Designing a nanobody against a Flavobacteriaceae DUF4440 protein

How do you cover exposed valine and isoleucine side chains when glutamates, lysine and arginine sit beside them? That is the problem at this site on a DUF4440 domain-containing protein from Flavobacteriaceae: burying hydrophobic surface pays, but burying a charge without a partner costs. All structures and binding outcomes here are computed, and none comes from an assay.

Target: MLDVSKEEPFVELINKQLTTKKRCVLAKNPGLPIKDSHPYIIEDGSSYRIEDIEIIKEIPLASNFTIQSVELHKGAVSGATICYVFGSITLENETYPFCVSWGRKNAIENSNWVFPQSFWQEKEYDQEFSLPEL

Starting nanobody: QVQLQESGGGLVQAGGSLRLSCAASGSTSNILLMGWYRQAPGKEREFVATIFSSGWTLYADSVKGRFTISRDNAKNTVYLQMNSLKPEDTAVYYCAVRLTPKSPYDPASRYWGQGTQVTVSS

This is the structural model for those sequences.
């Protein structure tokens, strides 16, 4: 694990009040990377994982949340590096600490980081990322 | 505490259309989403489409552009309009609902209908 919260572009996100730009759901964290401190995840409609997860509630558009940290984690089986975002969202006067996988770099030679559009973005970034190695 | 009644299945020629309906009754005040799954002989049950109480819809790639899910919140009824049917759409179609859990530590509640057969002949 490597904390990259102070690296660009992530430093621009930390402790800012952000709003959701996509329909998404709050769900139980199935176990990765840190279930005990961040027992929730946020998923959007860009994947079919909705049927595989325990949905708690729908997150309305323009819901307020903050990101507290960004970390790189290496998958023990895949060897891929995953960029996780850790934050909190307040819904109906309850605060939910969440973790979301965002970026991925596969373990193959010459692979690049891929950061799909996330639920706080109007569009995905259109540049390559260069991040520290684990 | 939720009962589901499906209707609308049947036999249809390839390229044809069918409309499935599923009415929910019982303790329906906390329905989060309603949806459709299908199971062909010898295969696992697979997701087809879902609709949230807000009207947000999600579809499996295999049915996008051909199937349309909708709901009538006043009747707690979900519909699946199936157009351009193919033989590979042949399956038992199941209605399902998910309820909002009361806490994150409570198990999710999902209720299933008995299923309705859709058969698409070539």
């Amino acid at each position: 694990m490597l904390d990259v919260s102070k690296e660009e572009p992530f430093v621009e996100l930390i402790n800012k009040q952000l709003t959701t730009k996509k329909r998404c759901v709050l769900a139980k964290n199935p176990g990765l990377p840190i279930k005990d401190s961040h027992p929730y995840i946020i998923e959007d409609g860009s994947s079919y994982r909705i049927e595989d997860i325990e949905i708690i509630k729908e997150i309305p558009l323009a819901s307020n949340f903050t990101i507290q940290s960004v970390e790189l984690h290496k998958g023990a089986v895949s060897g891929a590096t995953i960029c996780y975002v850790f934050g909190s969202i307040t819904l109906e006067n309850e605060t939910y600490p969440f973790c979301v996988s965002w970026g991925r770099k596969n373990a193959i030679e010459n692979s690049n980081w891929v950061f799909p559009q996330s639920f706080w973005q109007e569009k995905e970034y259109d540049q390559e990322f260069s991040l520290p190695e684990l | 505490q939720v009962q589901l009644q499906e209707s609308g299945g049947g036999l249809v020629q390839a390229g044809g259309s069918l409309r499935l309906s599923c009415a929910a009754s019982g303790s329906t005040s906390n329905i989060l989403l309603m949806g459709w799954y299908r199971q062909a002989p010898g295969k696992e049950r697979e997701f087809v489409a879902t609709i949230f109480s807000s009207g947000w819809t999600l579809y499996a790639d295999s049915v996008k552009g051909r199937f349309t899910i909708s709901r009538d919140n006043a009747k707690n009824t979900v519909y699946l309009q199936m157009n351009s049917l193919k033989p590979e759409d042949t399956a038992v179609y199941y209605c399902a609902v998910r309820l909002t859990p009361k806490s994150p530590y409570d198990p999710a509640s999902r209720y299933w209908g008995q299923g309705t057969q859709v058969t698409v002949s070539s």

Numbering runs sequentially along each chain, not by an antibody scheme. Mutations are always in the binder, and each variant is compared with the parent sequence, the best design so far.

The binder with threonine 50 to methionine and leucine 58 to isoleucine, both in CDR2, is predicted to outbind the parent sequence. Thr50 has no stable contact, whereas the longer Met50 reaches target Glu51. Ile58 still rests against target Ile50, while target Gly45 passes to binder Trp56. Extra buried surface may explain the gain, and both mutations carry forward.

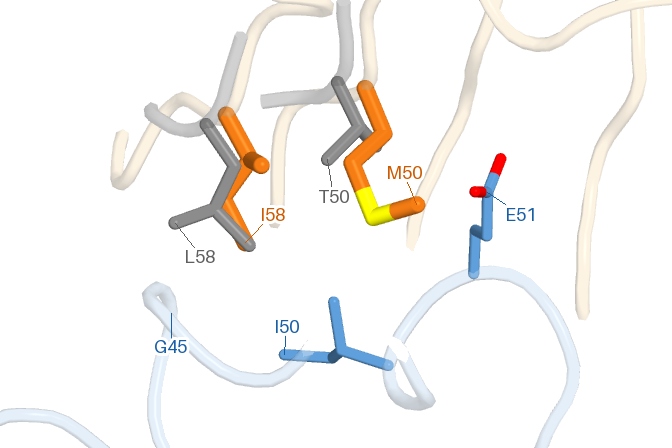
Threonine 50 to methionine and leucine 58 to isoleucine, old side chains gray and new orange, with target Gly45, Ile50 and Glu51 in blue. Each close-up shows one of several predicted models, with close polar atoms joined by dashes; only those that persist from model to model count as bonds in the text.

With leucine 33 to asparagine and phenylalanine 52 to isoleucine, predicted affinity falls sharply. In the parent sequence, CDR1's Leu33 only grazes target Ile55, while CDR2's Phe52 lies against target Val25 and Glu58. The variant has no reliable bound structure, so lost hydrophobic coverage is only an inference.

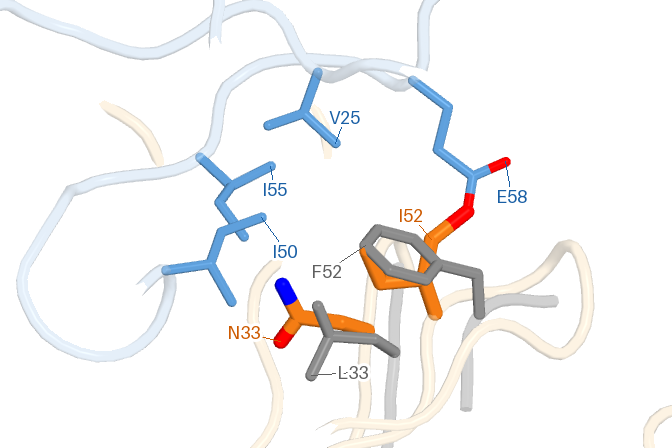
Leucine 33 to asparagine and phenylalanine 52 to isoleucine, with target Val25, Ile55 and Glu58.

What phenylalanine 52 to tryptophan plus serine 54 to glycine does to modelled binding is reduce it greatly. The pair enlarges the ring beside target Val25 and removes the hydroxyl that bonds to target Glu58. No convincing complex emerges, and the two effects cannot be separated.

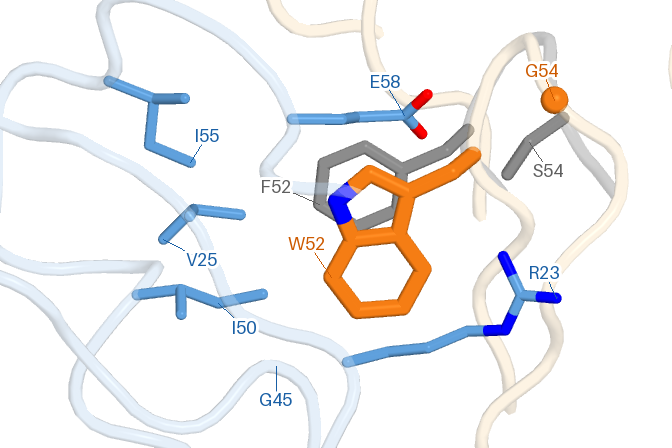
Phenylalanine 52 to tryptophan and serine 54 to glycine, with target Arg23, Val25 and Glu58.

Leucine 33 to lysine, serine 54 to aspartate, threonine 100 to leucine and proline 107 to arginine on the binder: predicted binding far down. Of the original residues, only Ser54 does more than brush the target. Aspartate there might repel its partner, target Glu58, though the variant's placement is uncertain.

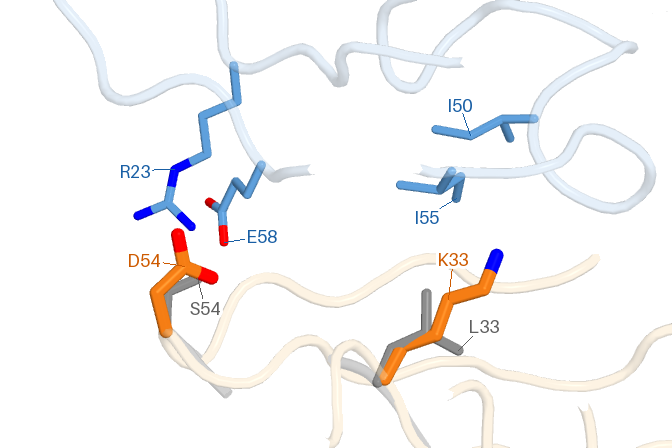
Leucine 33 to lysine and serine 54 to aspartate, overlaid on the parent complex near target Ile55 and Glu58.

The binder with leucine 32 to tryptophan and arginine 98 to tyrosine is predicted to underperform the parent sequence badly. Leu32 sits against target Ile55, and CDR3's Arg98 bonds to the backbone of target Glu51 and Ile53. Tyrosine probably cannot replace arginine's spread of hydrogen-bond donors, but no dependable structure confirms this.

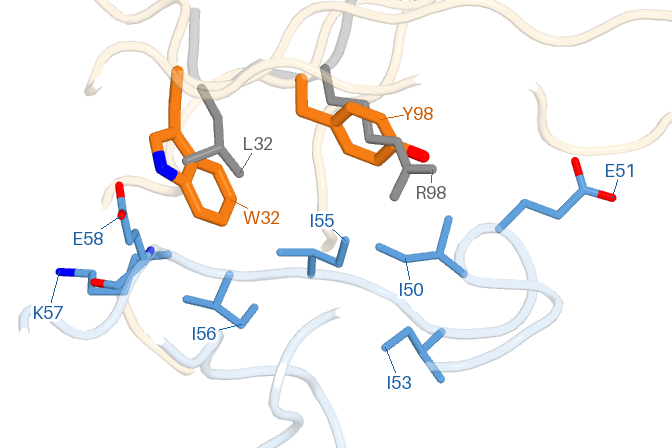
Leucine 32 to tryptophan and arginine 98 to tyrosine, with target Glu51, Ile53 and Ile55.

With serine 54 to lysine, glycine 55 to arginine and proline 104 to valine, computed affinity drops steeply. Long cations arrive near target Arg23, and the proline that meets target Lys28 and Tyr40 disappears. Repulsion or crowding is plausible, although the new contacts are unresolved.

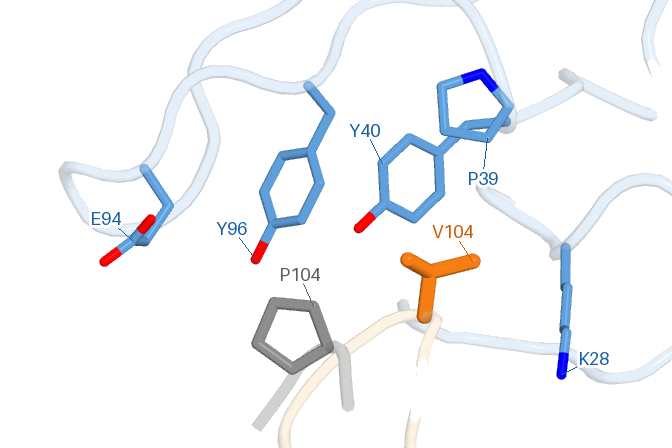
Proline 104 to valine, with target Lys28 and Tyr40.

Changing proline 104 to asparagine, aspartate 106 to glycine, proline 107 to serine and alanine 108 to asparagine improves predicted binding. Asn104 trades proline's contacts for hydrogen bonds to target Glu94 and Tyr96. Asn108 adds hydrogen bonds to target Glu54 and the Ile55 backbone. Gly106 keeps the backbone bond to target Lys28, and Ser107 stays peripheral. The amides seem to suit this polar edge, and all four CDR3 mutations carry forward.

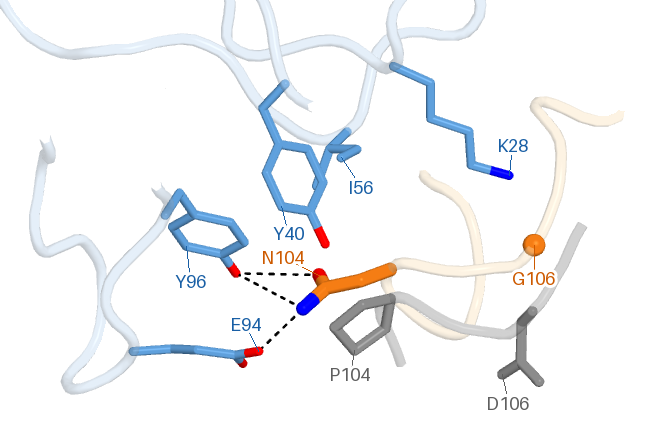
Proline 104 to asparagine and aspartate 106 to glycine, with target Lys28, Glu94 and Tyr96.

Tryptophan 56 to methionine, asparagine 104 to tryptophan, tyrosine 105 to tryptophan and asparagine 108 to phenylalanine: modelled binding far down. Both new amides go, along with the broad ring covering target Arg23, Cys24, Val25, Ile50 and Glu58. Either loss could explain why no credible complex forms.

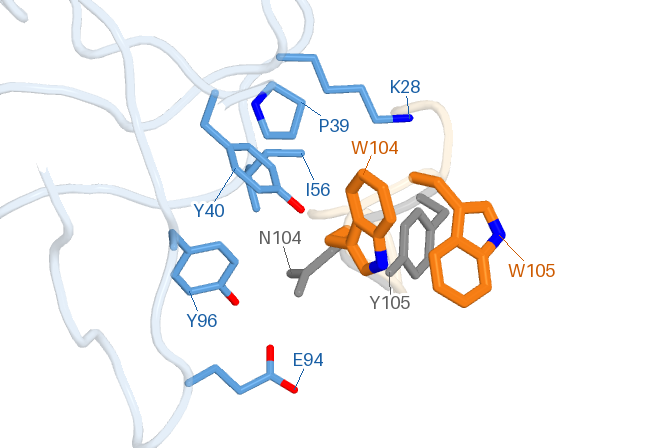
Asparagine 104 and tyrosine 105 each to tryptophan, with target Lys28, Glu94 and Tyr96.

The binder with phenylalanine 52 to lysine, serine 54 to aspartate, proline 101 to methionine and asparagine 104 to histidine is predicted to trail the parent sequence by a wide margin. Its geometry is unsettled, but it puts a charge where Phe52 covers target Val25 and Ile55, which is probably costly. It also replaces the proline resting on target Ile56.

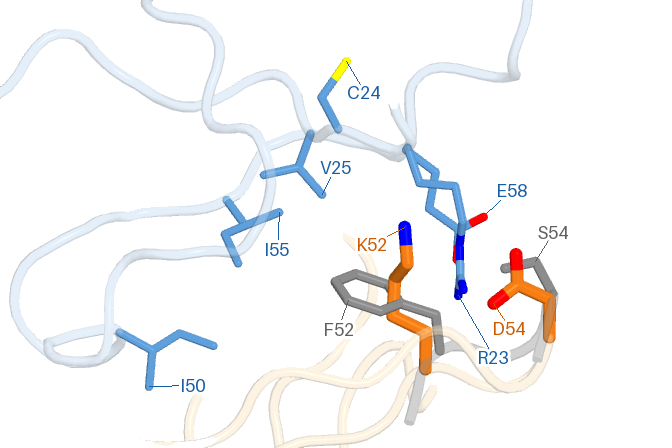
Phenylalanine 52 to lysine and serine 54 to aspartate, with target Arg23, Val25 and Glu58.

With serine 54 to glutamate and arginine 110 to phenylalanine, expected affinity plunges. Ser54 bonds to target Arg23 and Glu58, and Arg110 to the backbone of target Glu51. Neither replacement side chain normally donates hydrogen bonds, a possible reason the variant finds no clear placement.

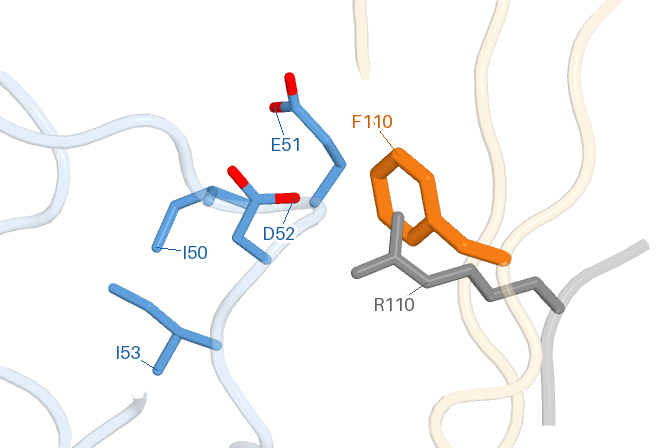
Arginine 110 to phenylalanine, with target Glu51, Asp52 and Ile53.

What phenylalanine 52 to isoleucine plus tyrosine 59 to asparagine does to predicted binding is reduce it. Ile52 keeps target Glu58 but loses Val25 and Ile55. Binder Ser54 also lets go of target Arg23, and binder Asn108 no longer presses against target Ile55. Position 59 has no lasting contact either way, so the missing ring is the likelier cause.

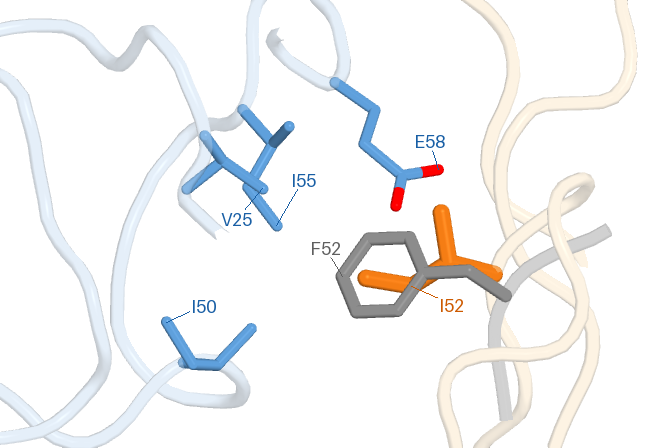
Phenylalanine 52 to isoleucine, with target Val25, Ile55 and Glu58.

Phenylalanine 52 to arginine, tyrosine 59 to glutamate, arginine 98 to tyrosine and serine 107 to glycine: computed binding down heavily. No trustworthy structure results, perhaps because the variant gives up both Phe52's hydrophobic face and the arginine that bonds to the backbone of target Ile53.

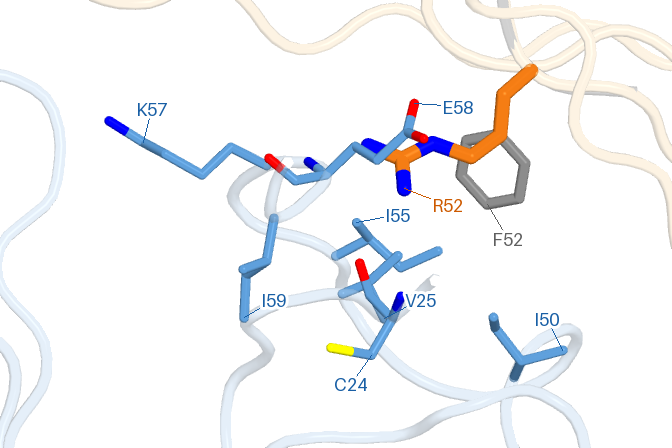
Phenylalanine 52 to arginine, overlaid on the parent complex near target Val25, Ile55 and Glu58.

The binder with threonine 57 to alanine, serine 103 to threonine and tyrosine 105 to glutamate roughly matches the parent sequence in predicted binding. Positions 57 and 103 make no consistent contact, and 105 holds target Lys28 through its backbone with either side chain, which may explain the tolerance. The parent sequence stays.

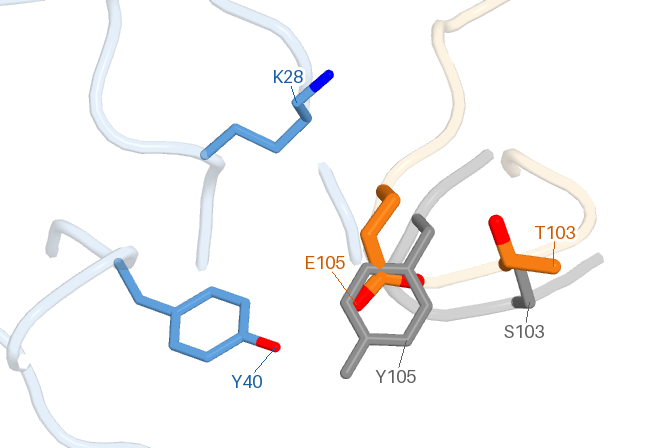
Tyrosine 105 to glutamate and serine 103 to threonine, with target Lys28 and Tyr40.

With serine 53 to threonine, serine 54 to glycine and tyrosine 105 to glutamate, modelled affinity rises. Gly54 now bonds to target Arg23 and Glu58 through its backbone, Thr53 edges toward that glutamate, and Glu105 keeps target Lys28. Since Glu105 appears in the preceding neutral variant, the CDR2 pair is the likelier source. Glycine's fit here also suggests that Trp52 is the trouble in their earlier pairing. All three mutations carry forward.

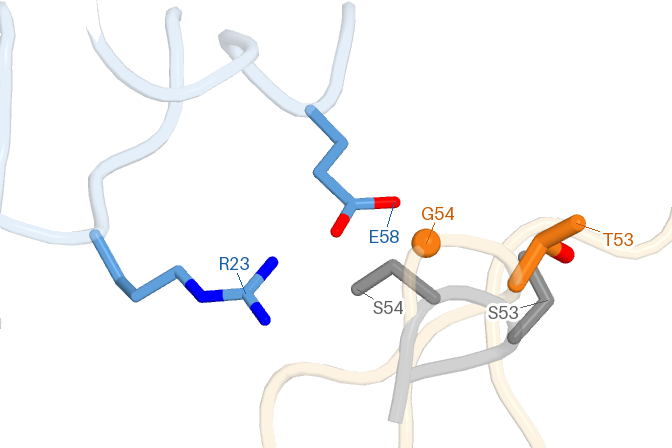
Serine 53 to threonine and serine 54 to glycine, with target Arg23 and Glu58.

Changing serine 29 to aspartate and arginine 110 to isoleucine greatly reduces predicted binding. In the current parent sequence Arg110 forms a salt bridge with target Glu54, whereas Ile110 finds no regular partner. Binder Glu105 also loses its bond to target Lys28. Position 29 stays off the interface, pointing to the lost arginine, though added negative charge could contribute.

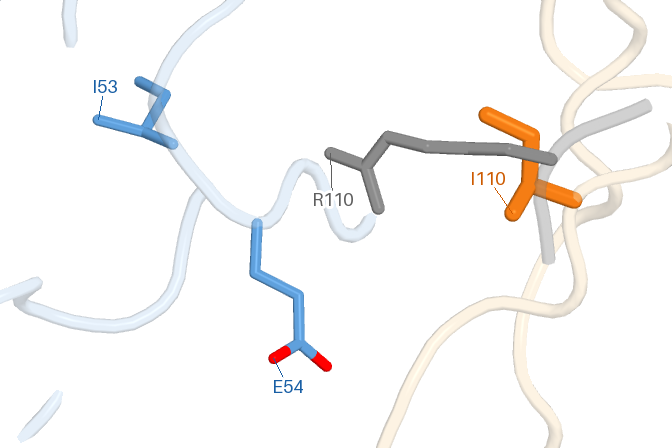
Arginine 110 to isoleucine, with target Ile53 and Glu54.

Phenylalanine 52 to lysine, glycine 55 to tyrosine, tryptophan 56 to histidine and asparagine 104 to isoleucine: expected binding far down. The large rings over target Val25 and Ile50 are replaced, as is the amide bonded to target Glu94. Without a well-defined complex, the blame cannot be divided.

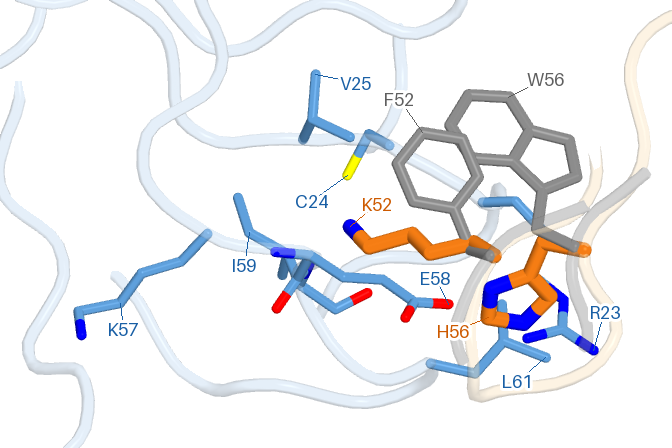
Phenylalanine 52 to lysine and tryptophan 56 to histidine, overlaid on the parent complex near target Arg23, Val25 and Glu58.

The best design overall carries Met50, Thr53, Gly54, Ile58, Asn104, Glu105, Gly106, Ser107 and Asn108. It is predicted to bind far better than the starting nanobody, with a confidently modelled interface.

Final sequence: QVQLQESGGGLVQAGGSLRLSCAASGSTSNILLMGWYRQAPGKEREFVAMIFTGGWTIYADSVKGRFTISRDNAKNTVYLQMNSLKPEDTAVYYCAVRLTPKSNEGSNSRYWGQGTQVTVSS

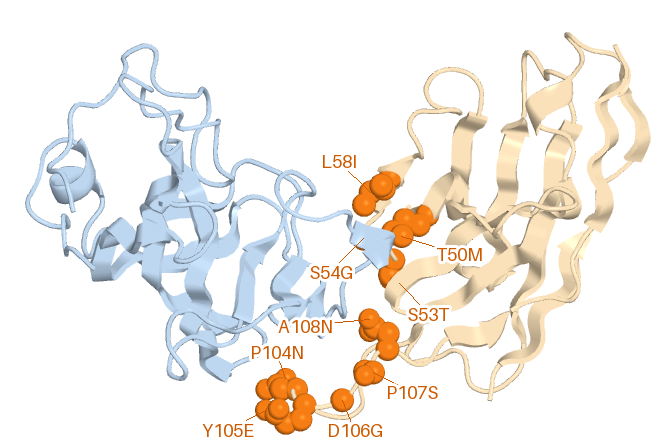
The final complex, target pale blue and binder pale orange, with side chains that differ from the start as orange spheres.

The predictions favor an aromatic center with polar edges, though every variant combines mutations, so individual preferences are inferred. Binder Phe52 and Trp56 cover target Val25 and Ile50, supported by nonpolar Leu32, Phe47, Met50, Ile58 and Pro101. A small, uncharged residue at 54 suits target Arg23 and Glu58. In CDR3, the models favor arginine at 98 for the target's Ile53 backbone and at 110 for its Glu54, and asparagine at 104 for its Glu94 and at 108 for its Ile55 backbone. Positions 105 and 106 hold target Lys28 through their main chain and allow more side-chain choice. The predictions argue against replacing Phe52 or Trp56, putting a charge at 54, or exchanging those arginines and asparagines for hydrophobic or aromatic side chains.